# Reading a minibinder's interface with a MADF domain protein

The target, a MADF domain-containing protein from Ditrysia: MSRWGDEKTLKFVNLYRNHECLWNPRIPQYKNNVDRNNAYQDLLTNMEDPSLTVKIIKTKIKNLRSVYHTELKKVENSKRSGSGAATVYKPSAAWFHEMNSFLGDTSEYRETTSTEMVSFSF

The starting binder, 80 residues long: DNEEEIKILIIRIETVIENLKRTKIRLIEISAQLEAAKASGDEEAVVQFQNRINYLKRLAVSLIKRLIRAIKKLIKKLKQ

Two binder helices meet a mostly helical site. On helix 1, Arg12 and Arg22 form salt bridges with target Glu98 and Glu48, respectively. On helix 2, Tyr55, Leu59 and Leu63 cover the area around target Asn18 and His19.

All structures and binding outcomes here come from computational prediction, not measurement. Each step mutates the working design, the best binder so far, and is compared with it. Residues belong to the binder unless marked as the target's.

## Helix 2 and the surface around target His19

Problem 1. Estimate whether R52I, L56M and L59V together improve, impair or maintain binding.

Solution. They likely impair it severely and are dropped. Leu59 rests against target Asn18 and His19, while Arg52 and Leu56 only graze the site. The shorter valine may not reach, but the mutant has no reliable modelled placement in which to check.

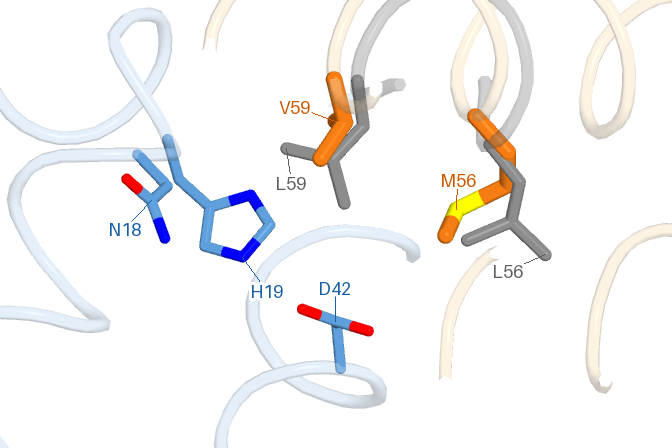
L59V and L56M near target Asn18, His19 and Asp42, with old side chains gray, new ones orange and target residues blue. Dashes in these pictures mark polar contacts in a single prediction; the text goes by what most predictions agree on, which may be fewer bonds.

Problem 2. Is predicted binding preserved, improved or reduced following R12E, Y55L and L63F?

Solution. It is greatly reduced in the prediction, so the starting design stays. No trustworthy complex emerges, leaving only the old contacts as clues. Glu12 would face target Glu98 with a like charge, and leucine cannot reproduce Tyr55's hydrogen bond to target His19. Phe63 also adds bulk beside target Asn18.

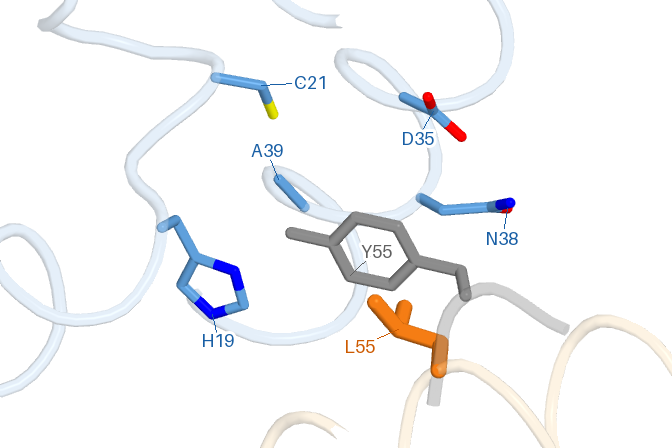
Y55L with target His19, Asp35, Asn38 and Ala39.

Problem 3. Does R58Y with L59Q strengthen the binder's predicted hold?

Solution. No, modelled binding gets weaker, and neither is kept. The pair removes the charge that Arg58 offers target Asp35 and makes position 59 polar. Either could matter, but where this mutant sits is uncertain.

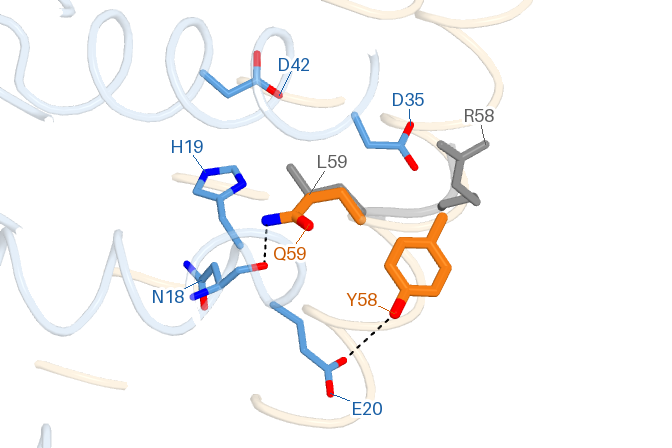
L59Q and R58Y with target Asn18, His19 and Asp35.

## The centre of the site and its flanks

Problem 4. How would N19Q and R66M change the modelled interaction?

Solution. They are predicted to strengthen it greatly, and both enter the working design. Asn19 hardly reaches the target, whereas the longer Gln19 lies against target Leu15 and hydrogen-bonds to target Asn18, His19 and Asp42. Met66 gives up a hydrogen bond to the backbone of target Arg17, but removes a positive charge near that arginine and touches target Asn18. Better reach and less repulsion may both contribute.

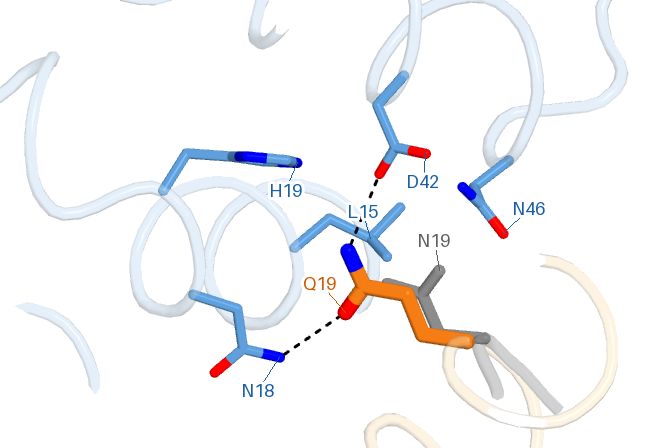
N19Q among target Leu15, Asn18, His19 and Asp42.

Problem 5. How does E4F change predicted affinity?

Solution. It raises the computed affinity and is carried forward. Glu4 has no lasting partner, while Phe4 lays its ring against target Ala94 and His97. This lone mutation earns the credit, plausibly by covering surface that glutamate leaves exposed.

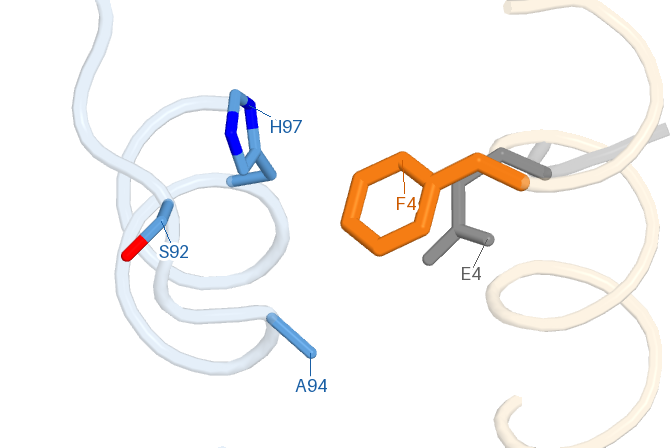
E4F beside target Ser92, Ala94 and His97.

Problem 6. Estimate whether R52Y, L59Y and A60M improve, impair or maintain binding.

Solution. They likely maintain it and are not adopted. Tyr52 trades contact with target Gln41 for target Asn38 and Asp42, Tyr59 adds a hydrogen bond to target His19, and Met60 finds no partner. Meanwhile, Gln19 exchanges its bonds to target Asn18 and His19 for target Asn46, so gains and losses may cancel.

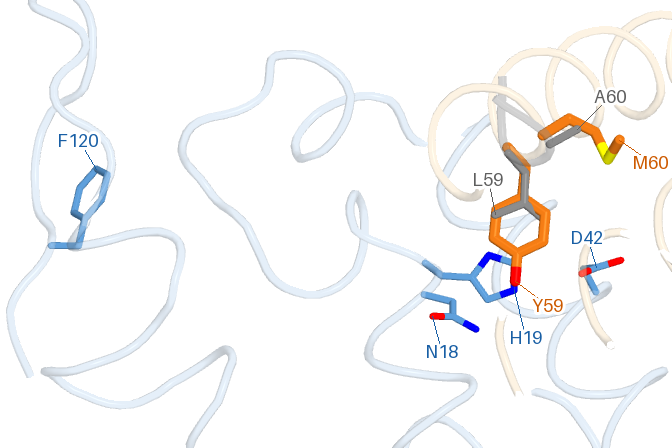
L59Y and A60M with target Asn18, His19, Asp42 and Phe120.

Problem 7. Is computed binding preserved, improved or reduced following I8N and Q19Y?

Solution. It is predicted to fall sharply, and both are discarded. Tyr19 retains much of glutamine's role, including hydrogen bonds to target His19 and Asp42. Polar Asn8, however, loses isoleucine's contact with target Ala94, and Phe4 and Ile11 lose packing too. This end of helix 1 may loosen, though the bulkier Tyr19 could share the blame.

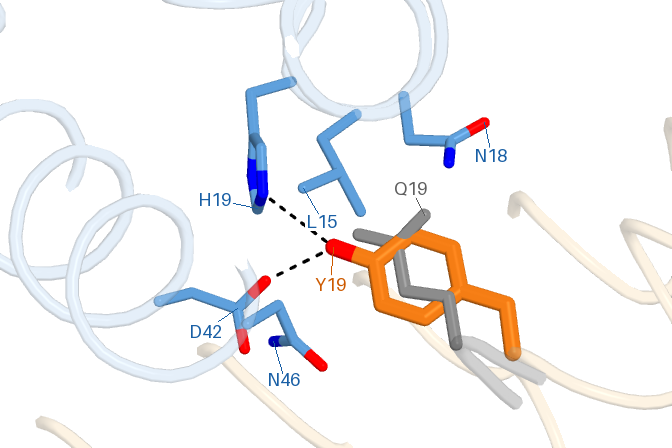
Q19Y among target Leu15, Asn18, His19 and Asp42.

Problem 8. Do R22M, R26L and L63F strengthen the binder's modelled hold?

Solution. No, predicted binding gets much weaker, and the working design stands. Met22 and Leu26 touch target Thr45 but cannot replace the arginines' salt bridges to target Glu48 and Asp42. Gln19 also loses its bonds to target His19 and Asp42. Since Phe63 still meets target Asn18, the lost polar pairings are the more apparent explanation.

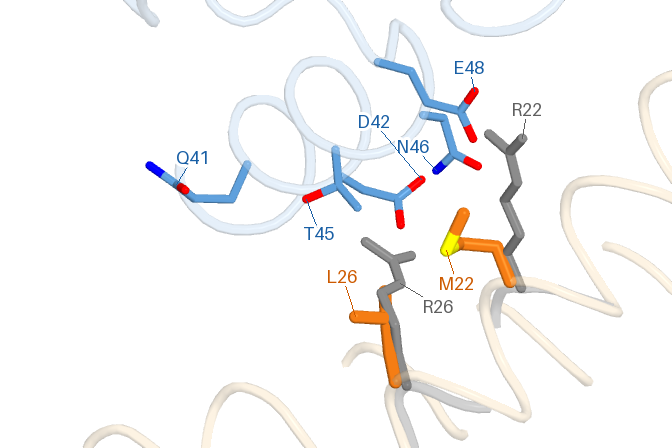
R22M and R26L with target Asp42, Thr45 and Glu48.

Problem 9. How would E18K change the predicted interaction?

Solution. It likely wouldn't change it, and Glu18 stays. Neither side chain holds a contact with the target, which probably explains why reversing the charge matters so little.

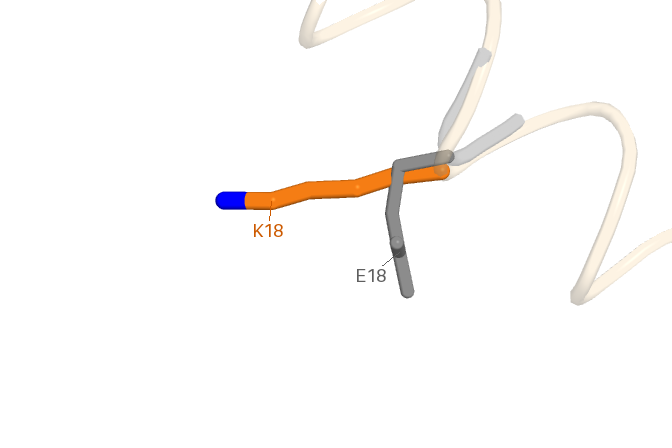
E18K, with no target residue near enough to draw.

Problem 10. How do R52D, Y55K and K65N change expected affinity?

Solution. They lower it greatly in the prediction and are rejected. Tyr55 hydrogen-bonds to target His19 and spreads across target Asp35, Asn38 and Ala39, whereas Lys55 reaches only target Val34. Asp52 loses arginine's contact with target Gln41, and Asn65 merely brushes the target. Losing the ring is a plausible cause, although it is not tested alone.

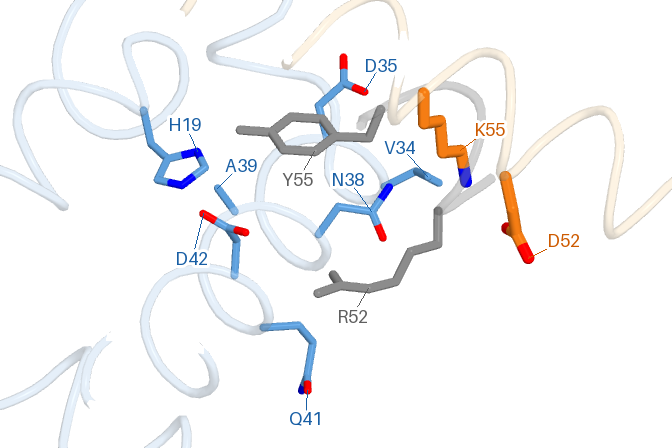
Y55K and R52D with target His19, Val34, Asn38 and Gln41.

## Around target Asn14 and Asn18, and the interface margins

Problem 11. Estimate whether T15I, V16Q and L56R improve, impair or maintain binding.

Solution. They are expected to improve it, and all three join the working design. Ile15 keeps threonine's contacts with target Asn14 and Leu15 and extends to target Lys11. Arg56 hydrogen-bonds to target Asn38, where leucine offered little, while Gln16 remains peripheral. Added nonpolar packing and the new bond may both help.

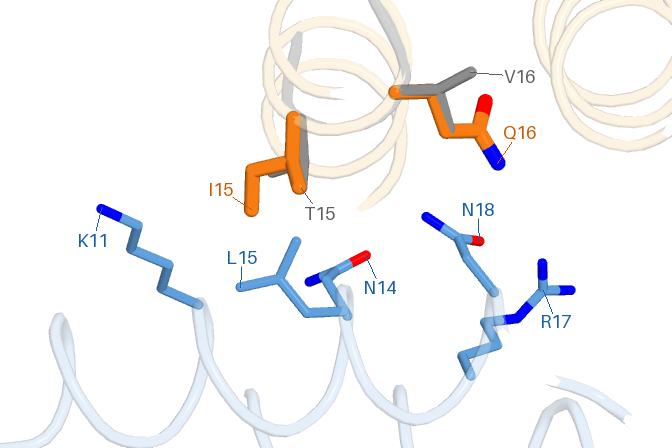
T15I and V16Q with target Lys11, Asn14, Leu15 and Asn18.

Problem 12. Is predicted binding preserved, improved or reduced following A60F and V61Y?

Solution. It is preserved in the model, and neither is retained. These positions make no sustained target contact before or after, so the rings apparently add nothing to the interface. Contacts shift at Ile15 and Gln19 without evident cost.

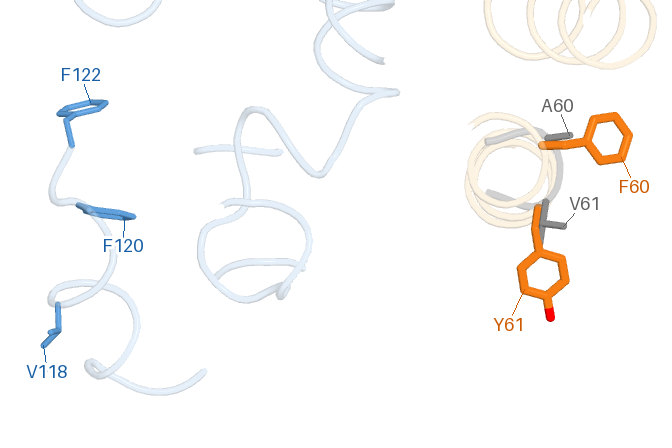
V61Y and A60F with target Val118, Phe120 and Phe122.

Problem 13. Does M66G strengthen the binder's computed hold?

Solution. No, predicted binding stays roughly where it was, and Met66 remains. Glycine loses the contact with target Asn18, but Leu59 picks it up, and Lys73 pairs with target Glu108. Methionine's packing thus looks dispensable, suggesting that step 4 owes more to Gln19, to removing Arg66, or to both.

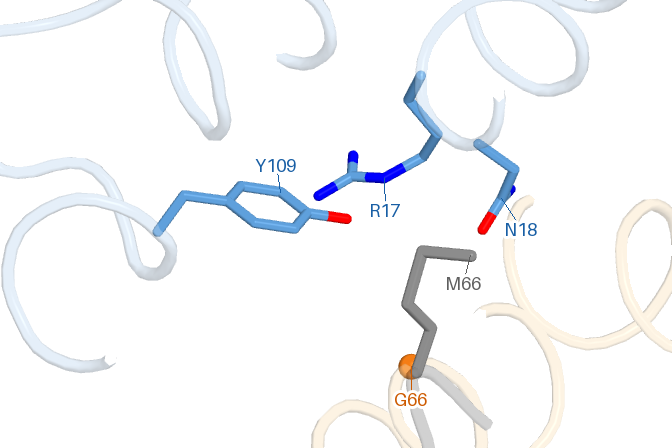
M66G near target Arg17, Asn18 and Tyr109.

## Helix 1 near target Leu10, His97 and Glu98

Problem 14. How would I11V change the modelled interaction?

Solution. No real change is expected, so Ile11 is kept. Valine is one carbon smaller but still branched and nonpolar, and it preserves the contact with target Leu10.

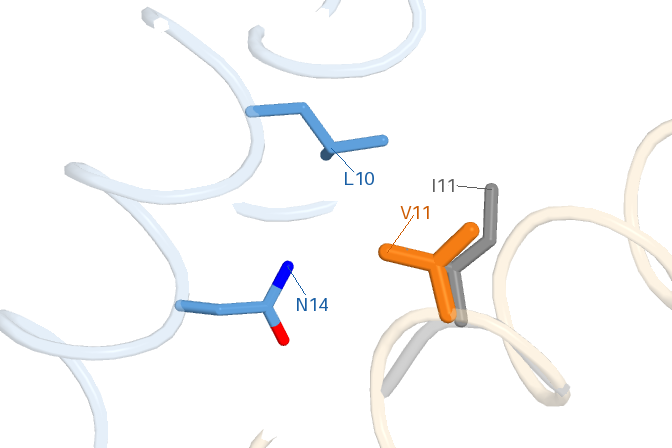
I11V beside target Leu10 and Asn14.

Problem 15. How do R12H and R22H change predicted affinity?

Solution. They probably lower it, and the arginines stay. His12 hydrogen-bonds to target Asn14, Arg17 and Glu98, and His22 to target Asn46, but the salt bridges to target Glu98 and Glu48 disappear. Histidine is shorter and mostly neutral, and its hydrogen bonds seem insufficient to replace the charge pairing.

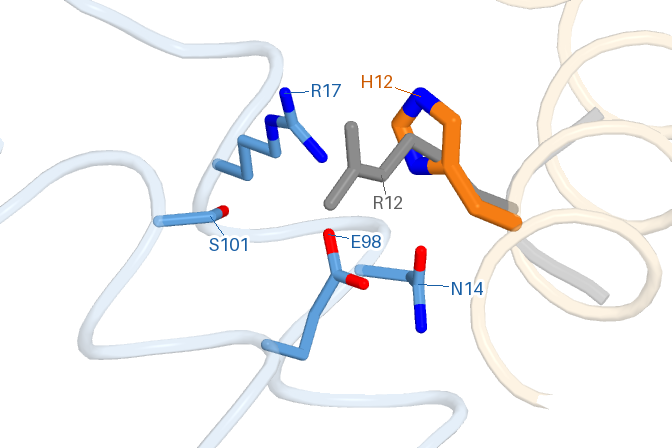
R12H among target Asn14, Arg17, Glu98 and Ser101.

Problem 16. Estimate whether F4R with I8L improves, impairs or maintains binding.

Solution. The pair is predicted to maintain it and is not taken up. Arg4 loses target Ala94 but lies against target His97 and hydrogen-bonds to it. Leu8 moves its packing from target Ala94 and His97 to target Leu10. An aromatic ring at position 4 therefore seems optional, at least alongside Leu8.

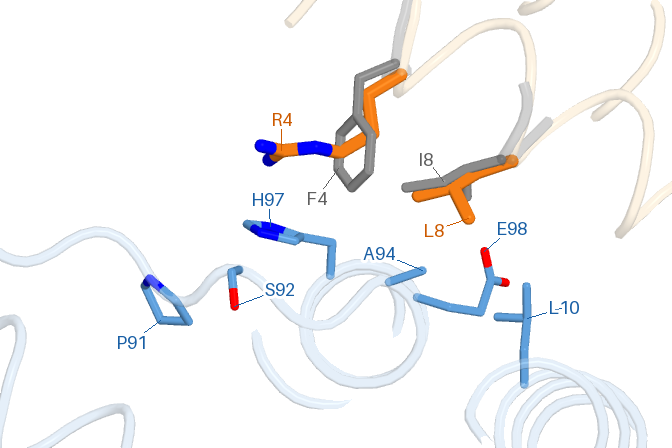
I8L and F4R with target Leu10, Ala94 and His97.

Problem 17. Is modelled binding preserved, improved or reduced following I8K, L27I and L59V?

Solution. It is predicted to be much reduced, and the mutations are set aside. Lys8 only skims target His97, Val59 scarcely reaches target His19, and position 27 stays out of contact. The binder shifts, and Phe4 and Ile11 lose their packing. A charge in a nonpolar contact, a shortened side chain at 59, or both could be responsible.

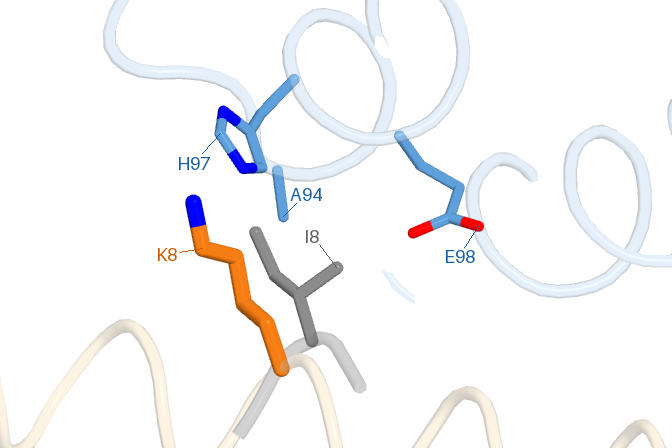
I8K near target Ala94, His97 and Glu98.

## The whole interface

The best design overall comes from step 11. It carries E4F, T15I, V16Q, N19Q, L56R and R66M, and is predicted to bind far better than the start, with a confidently modelled interface.

Its sequence: DNEFEIKILIIRIEIQIEQLKRTKIRLIEISAQLEAAKASGDEEAVVQFQNRINYRKRLAVSLIKMLIRAIKKLIKKLKQ

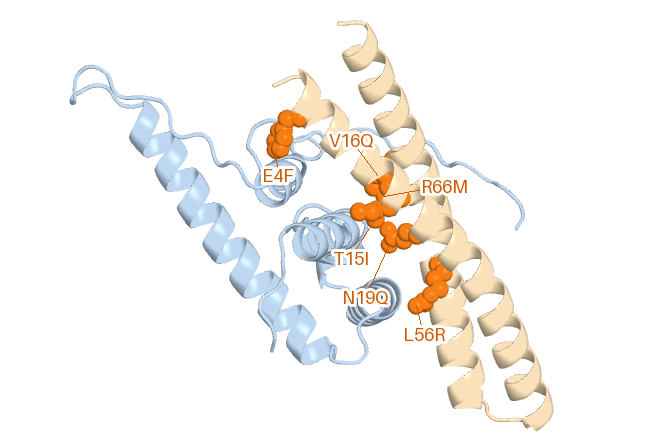
The final complex, with the target pale blue, the binder pale orange and side chains that differ from the start as orange spheres.

What does this target want from a binder? Along helix 1, the predictions favor nonpolar side chains at 8, 11 and 15, facing target Ala94, Leu10 and Leu15. Position 4 benefits from reaching target His97, with phenylalanine the only gain shown by a single mutation. Glutamine suits 19, within reach of target Asp42, although its bonds to target Asn18 and His19 can lapse without evident cost. Arginines at 12 and 22 supply the charge to pair with target Glu98 and Glu48.

Along helix 2, the predictions favor Tyr55 against target His19, Arg56 by target Asn38, and Arg58 opposite target Asp35. Leucine suits 59, with tyrosine tolerated, and an uncharged residue suits 66, near target Arg17.

They argue against asparagine or lysine at 8, valine or glutamine at 59, replacing Tyr55, and giving up the arginine salt bridges. Each warning rests on mutations made in groups, so individual blame remains an inference. Changes at 18, 60 and 61, which lack lasting target contacts, bring no predicted gain.